# Substitutions in a minibinder against a DUF4258 domain-containing protein

The target was a DUF4258 domain-containing protein from the Parcubacteria group, possibly a single domain of the full protein. Its binding site combined a strand surface with the neighboring loops and helices, presenting both nonpolar and charged side chains.

Target sequence: MKNFRKAKEFFWTNHAQRKMRFYRLSESRVKRVLHTPKRVEQGIAPDTAAMMQRAGTLKHPYEIWVMVQDTDKHRKIISAWRYPGTTKPGEPLPEEILREVELSIKQ

The starting design was a 63-residue minibinder with three helices.

Starting sequence: SLRERLQEAATALVKAIEEDDEERARRAAKRIIELGREMRRRGIPVSSTMVRIAVLAFFGPPQ

In silico complex, binder last:
């Protein structure tokens, strides 16, 4: 008889682990974002979502984001990052990222 | 369609990340940005938040 409450096993991509080291995010911190997210955004790829918690202070806010892809047996941690400030729907991409993409397209 | 190509690019990004193939992931992320900008230019609805999330999952925010 299957236990419908059994938690899925986490799969931590190498990319996510590199991001976690760069942003100094522990597995515990990432799991907290996933357990009690302030906001959930549906991803473009199938069965993906990005979840966030607010962090920092009122004067110096930031957000902790985690992107996952779910299967029947696993929750895959695709990436995690700290975002300086706050986000809202409709915000443009950061200009540095747009510039990097434009340079890369031309090559 | 552009929407179908955007979903294909996002799927390719996630697969490339899972396979730890940084070059394929970078190419897919660039395609996502290009497609999102083209859809916006043509007036085809696409959430800029969803496009930004896919790109940030790979590139990370500027510091």
């Amino acid at each position: 008889m299957k236990n419908f409450r059994k938690a899925k096993e986490f799969f931590w991509t190498n990319h996510a682990q590199r991001k976690m080291r760069f942003y100094r995010l522990s597995e515990s911190r990432v799991k907290r974002v996933l357990h009690t997210p302030k906001r959930v955004e549906q991803g473009i790829a199938p069965d993906t979502a990005a979840m966030m918690q607010r962090a920092g202070t009122l004067k110096h806010p930031y957000e902790i984001w985690v992107m996952v892809q779910d299967t029947d047996k696993h929750r895959k941690i695709i990436s995690a990052w700290r975002y300086p400030g706050t986000t809202k729907p409709g915000e443009p991409l950061p200009e540095e990222i747009l510039r990097e993409v434009e340079l890369s397209i031309k090559q | 369609s552009l929407r179908e190509r955007l979903q294909e690019a996002a799927t390719a990004l996630v697969k490339a990340i899972e396979e730890d193939d940084e070059e394929r992931a970078r190419r897919a992320a660039k395609r996502i940005i290009e497609l999102g900008r083209e859809m916006r230019r043509r007036g085809i609805p696409v959430s800029s938040t969803m496009v930004r999330i896919a790109v940030l999952a790979f590139f990370g925010p500027p510091q």

All structures and outcomes described here were model predictions, and none was tested experimentally.

Binder helix 1 lay against target I44, A45 and I78 and extended toward target H15. Helix 2 met the target helix bearing L98 and V101, while helix 3 crossed target E41, W65, W81 and Y83. Each candidate carried one substitution in the best design so far and was compared with that design.

## K30→T

For the K30→T candidate, binding was expected to be on par with that of the starting design, which was retained. In binder helix 2, K30 had only grazed target V101, and threonine made similarly marginal contact with target I105. Neither side chain was closely engaged, which may explain why shortening it and removing its charge mattered little.

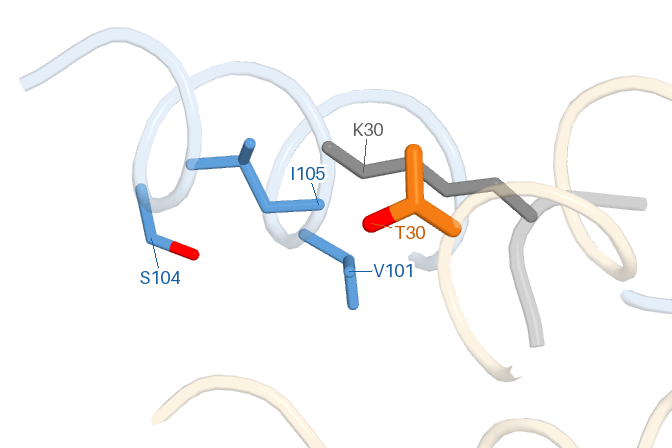
Binder K30→T near target V101, S104 and I105, with the old side chain in gray, the new one in orange and target residues in blue. Each close-up shows one of several predicted models, with close polar atoms joined by dashes; a bond that most other predictions lack is treated as absent in the text.

## A10→K

According to the structural model, A10→K greatly decreased binding, and it was discarded. A10, in binder helix 1, had rested against target I44 and A45, whereas lysine kept only I44. Binder L6, V14 and I53 also lost their packing against target I44, I78 and W65, respectively. A long, charged side chain probably fitted poorly where alanine had let the helix sit close to the target loop.

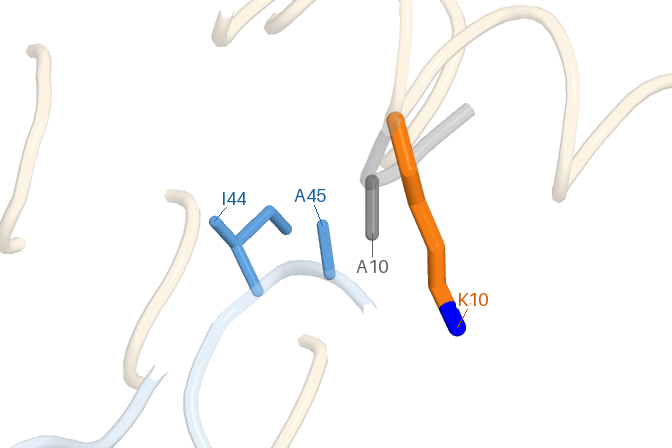
Binder A10→K beside target I44 and A45.

## E34→Q

The E34→Q candidate was predicted to engage the target about as strongly as the best design so far and was not adopted. E34, in binder helix 2, had no persistent target contact, and glutamine merely brushed target I105. Neutralizing the charge apparently removed nothing that the interface relied on.

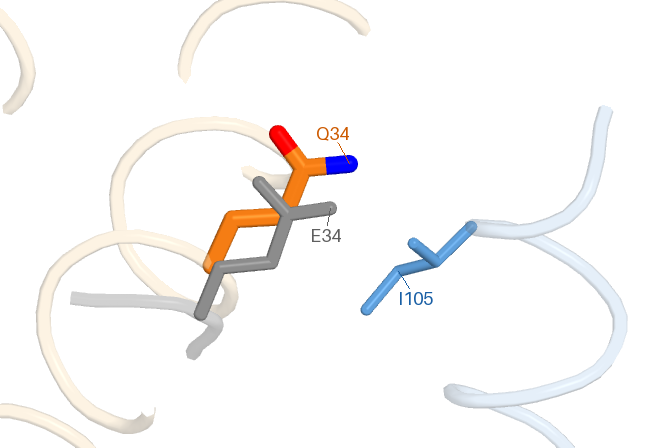
Binder E34→Q with target I105.

## I33→V

I33→V, within binder helix 2, had a roughly neutral influence on predicted binding, so isoleucine stayed. I33 had packed against target L98 and V101, while the shorter valine scarcely reached V101. The binder's tail gained contacts with target Y23, so the lost packing may have been either unimportant or offset elsewhere.

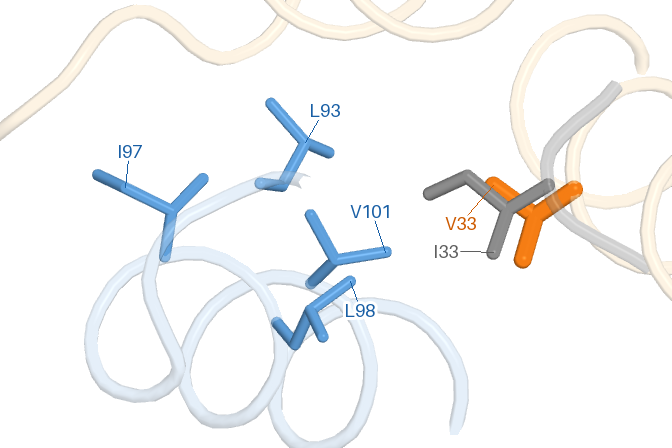
Binder I33→V facing target L93, I97, L98 and V101.

## T49→Q

Relative to the best design so far, T49→Q was predicted to bind about the same, and it was set aside. T49, in binder helix 3, had lain against target E41 and hydrogen-bonded to the backbone of target G90. Glutamine preserved the packing but not the bond. A new salt bridge between binder R40 and target E95 may have helped compensate.

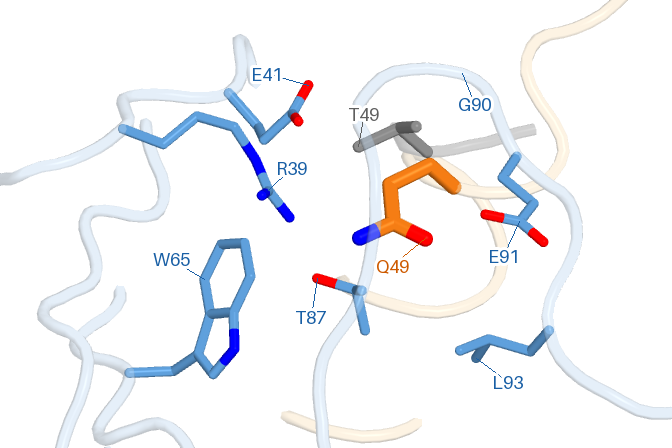
Binder T49→Q among target residues including E41, W65 and G90.

## I17→E

In the presence of I17→E, modelled binding appeared sharply diminished, and the substitution was rejected. I17, in binder helix 1, had nestled against target T13, H15 and I78. Glutamate still touched target H15 and formed a hydrogen bond with it, but lost T13 and I78. That bond was probably poor compensation for placing a charge where a branched, nonpolar side chain had fitted.

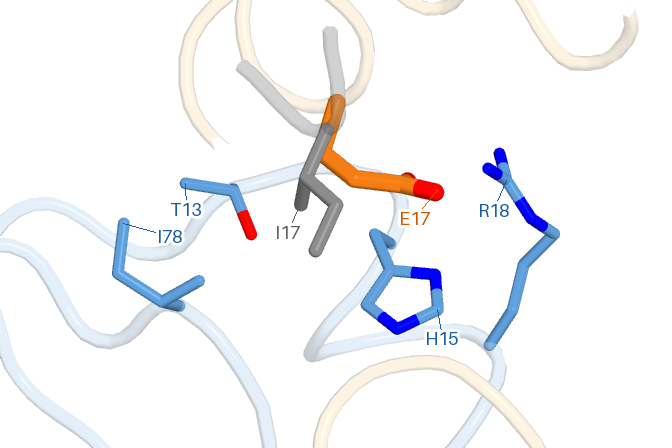
Binder I17→E with target T13, H15, R18 and I78.

## E34→H

For the E34→H candidate, expected binding was level with that of the best design so far, which remained unchanged. Like glutamate, histidine found no lasting target partner from this helix 2 position. Together with the glutamine result, this suggested that binder position 34 tolerated varied polar side chains.

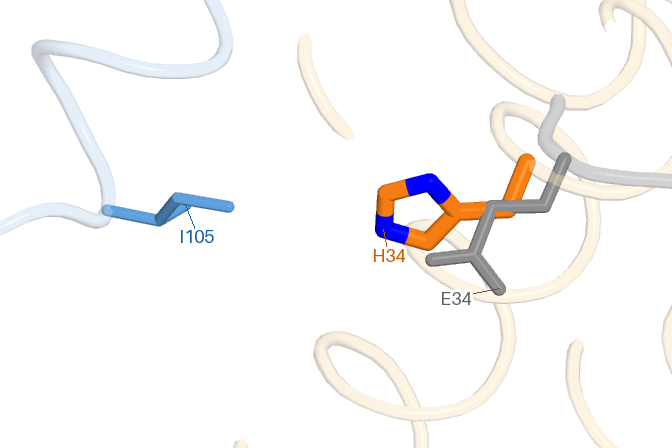
Binder E34→H with target I105.

## A10→E

The structural model indicated that A10→E decreased binding, and alanine was kept. Glutamate maintained alanine's contacts with target I44 and A45 and added a hydrogen bond to the I44 backbone. Farther away, binder I33 lost contact with target V101, as did binder P62 with target E96 and I97. The penalty was smaller than with lysine, but setbacks with both charges suggested that this helix 1 position preferred a small, uncharged residue.

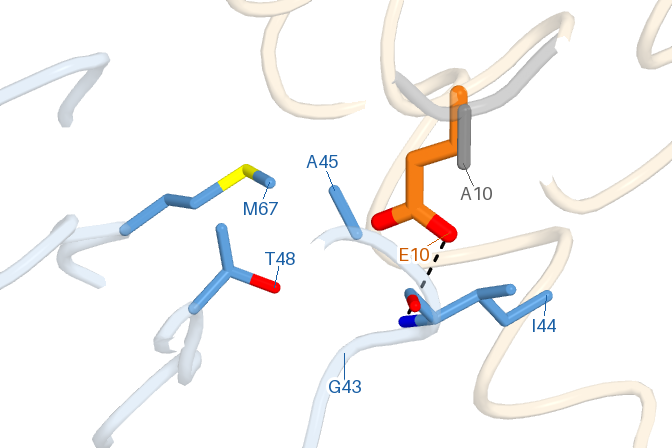
Binder A10→E beside target G43, I44, A45, T48 and M67.

## I17→H

The I17→H candidate was predicted to engage the target less strongly than the best design so far and was dropped. Histidine retained isoleucine's packing against target H15 and I78 but not T13, and binder F58 lost its contact with target H15. The flat, polar ring cost less than glutamate had, consistent with its preserving more of the original fit of helix 1.

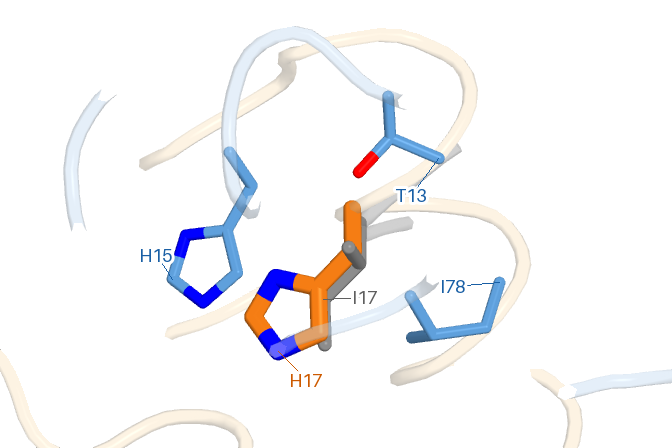
Binder I17→H with target T13, H15 and I78.

## D20→F

D20→F, in the loop after binder helix 1, strongly disfavored predicted binding and was not retained. D20 had touched target N14, hydrogen-bonded to it and formed a salt bridge with target R18. Phenylalanine lay against the same residues but could supply neither polar interaction. This patch therefore seemed to reward complementary charge and hydrogen bonding over nonpolar bulk.

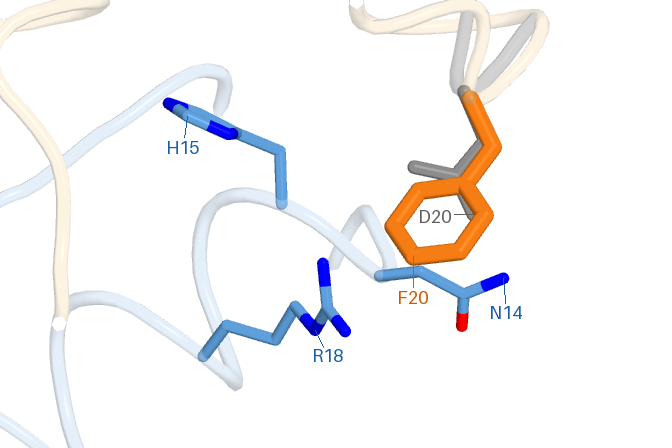
Binder D20→F near target N14, H15 and R18.

## V14→S

Relative to the best design so far, V14→S was predicted to bind worse, so valine stayed. V14, in binder helix 1, had packed against target I78, whereas serine made only glancing contact with target A45, T48 and Q69. No other contacts changed, making the loss of nonpolar packing the likeliest cause.

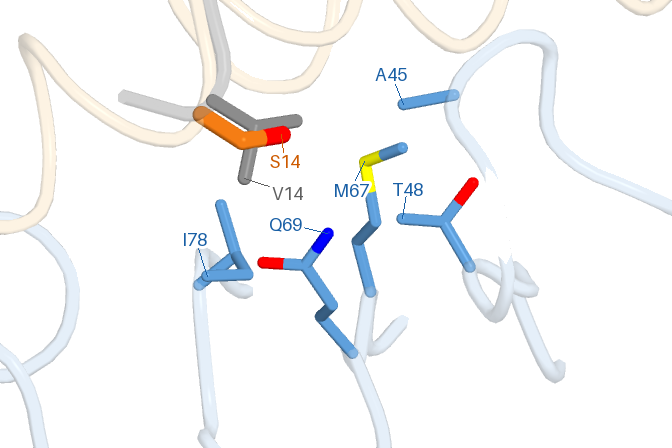
Binder V14→S among target A45, T48, M67, Q69 and I78.

## G60→R

With G60→R present, computed binding appeared essentially unaffected, and glycine was kept. G60, in the loop after binder helix 3, had only skimmed target K19, Y23 and I97. Arginine reached target H15 but brought its positive charge close to target R18, while binder F58 lost its own packing against H15. These gains and costs may have cancelled.

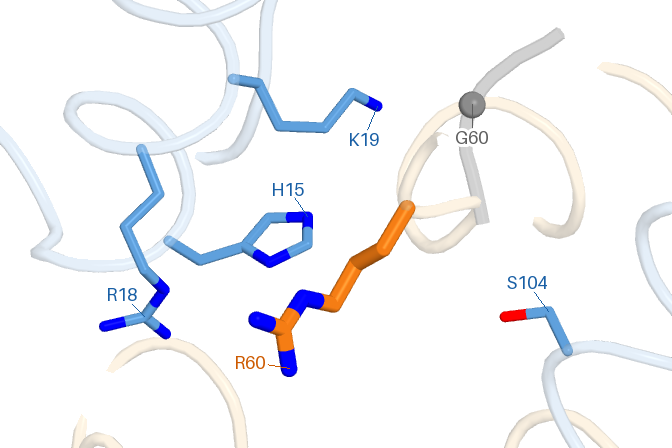
Binder G60→R with target H15, R18, K19 and S104, the old binder overlaid on the new pose.

## S48→E

For the S48→E candidate, binding was expected to be stronger than that of the best design so far, and the substitution was carried forward. S48, in binder helix 3, had hydrogen-bonded to the backbone of target G90, and glutamate instead rested against that residue. This exchange did not readily explain the improvement. Hydrogen bonds that appeared elsewhere may have contributed: binder K30 and Q63 reached the backbones of target S104 and F22, respectively, and the backbone of binder P61 bonded to target Y23.

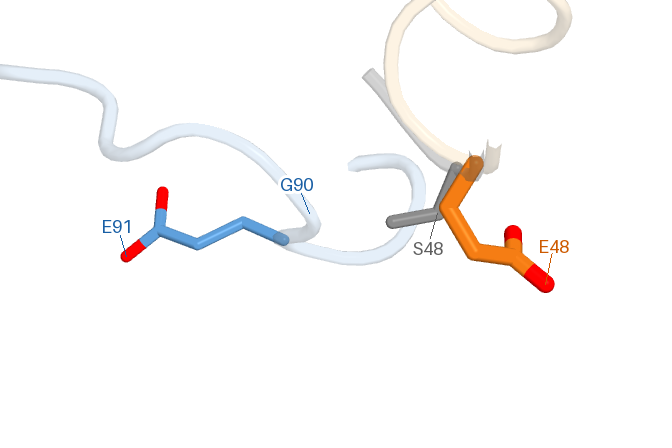
Binder S48→E beside target G90 and E91.

## M50→Q

According to the structural model, M50→Q increased binding over the design carrying S48→E, and this candidate became the best design so far. M50, in binder helix 3, had packed against target I44. Glutamine kept that contact and added hydrogen bonds to the backbone of target Q42 and G43. Similar in length to methionine but tipped with an amide, it probably suited a spot where polar backbone groups lay beside a nonpolar side chain. Binder Q7 and V14 also gained packing against target I44 and A45, respectively, although binder K30 lost its contacts with target S104 and I105.

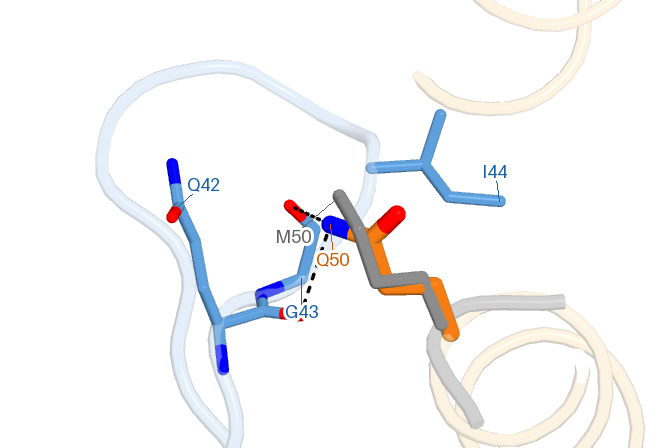
Binder M50→Q beside target Q42, G43 and I44.

## L56→F

The L56→F candidate was computed to engage the target about as strongly as the best design so far, and leucine was retained. L56, in binder helix 3, had sat against target W81, Y83 and L93. Phenylalanine kept the aromatic partners and exchanged target L93 for P94 and I97. This nonpolar surface seemed to accommodate the larger ring without rewarding it.

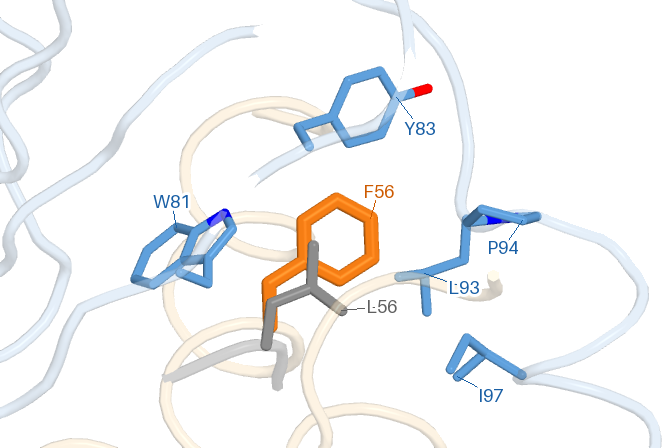
Binder L56→F among target W81, Y83, L93, P94 and I97.

## E18→L

E18→L, within binder helix 1, had an approximately neutral influence on predicted binding and was not carried forward. E18 had lain against target K76 and formed a salt bridge with it. Leucine gave up the charge pair but packed against target F11, K76 and I78. Broader nonpolar contact plausibly stood in for the salt bridge.

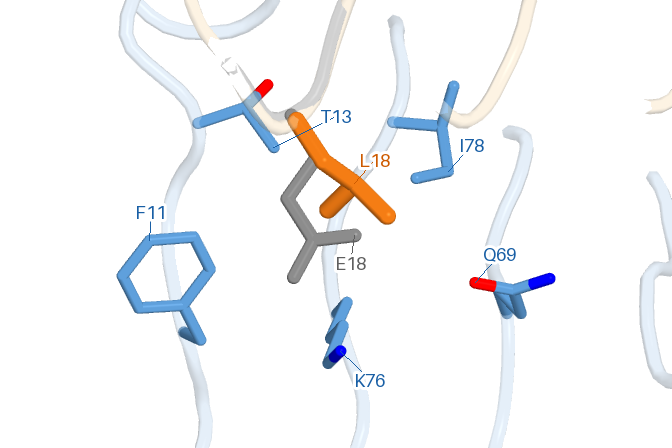
Binder E18→L with target F11, T13, Q69, K76 and I78.

## F59→L

Relative to the best design so far, F59→L was predicted to bind much the same, and phenylalanine stayed. At the end of binder helix 3, both residues touched target V101 and hydrogen-bonded through their backbone to target K19. The aromatic ring appeared dispensable when another nonpolar side chain took its place.

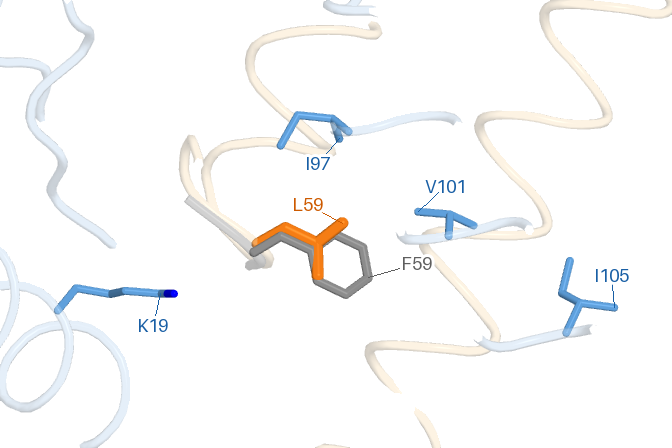
Binder F59→L near target K19, I97, V101 and I105.

## S48→E + M50→Q

The best design overall carried S48→E + M50→Q. It was predicted to bind far better than the starting design, and its interface was modelled with confidence. Each substitution brought a gain at its own step, although M50→Q was examined only with E48 already present.

Final sequence: SLRERLQEAATALVKAIEEDDEERARRAAKRIIELGREMRRRGIPVSETQVRIAVLAFFGPPQ

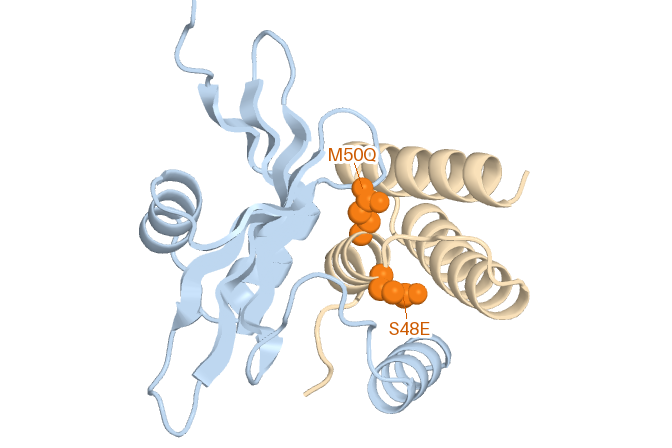
The final complex, with the target in pale blue, the binder in pale orange and the side chains of S48→E + M50→Q as orange spheres.

## What the predictions favored

Along binder helix 1, the predictions favored close nonpolar packing: a small alanine at position 10 against target I44 and A45, valine at 14 against target I78, and isoleucine at 17 against target T13, H15 and I78. In the following loop, they favored aspartate at 20, paired with target N14 and R18.

On binder helix 3, they favored glutamine at 50, which combined packing on target I44 with hydrogen bonds to the adjacent backbone. Glutamate was preferred to serine at 48, where it lay against target P92 in the final model, though the reason remained unclear. Either leucine or phenylalanine served at 56, facing target W81 and Y83, and at 59, facing target V101. Binder I53, A57 and P61 also covered the target's aromatic residues but were never varied.

The substitutions tried at binder positions 18, 30, 33, 34, 49 and 60 made little predicted difference. The changes to avoid, according to the predictions, were a long charged residue at 10, serine at 14, a charged or polar replacement at 17, and an aromatic ring in place of the carboxylate at 20.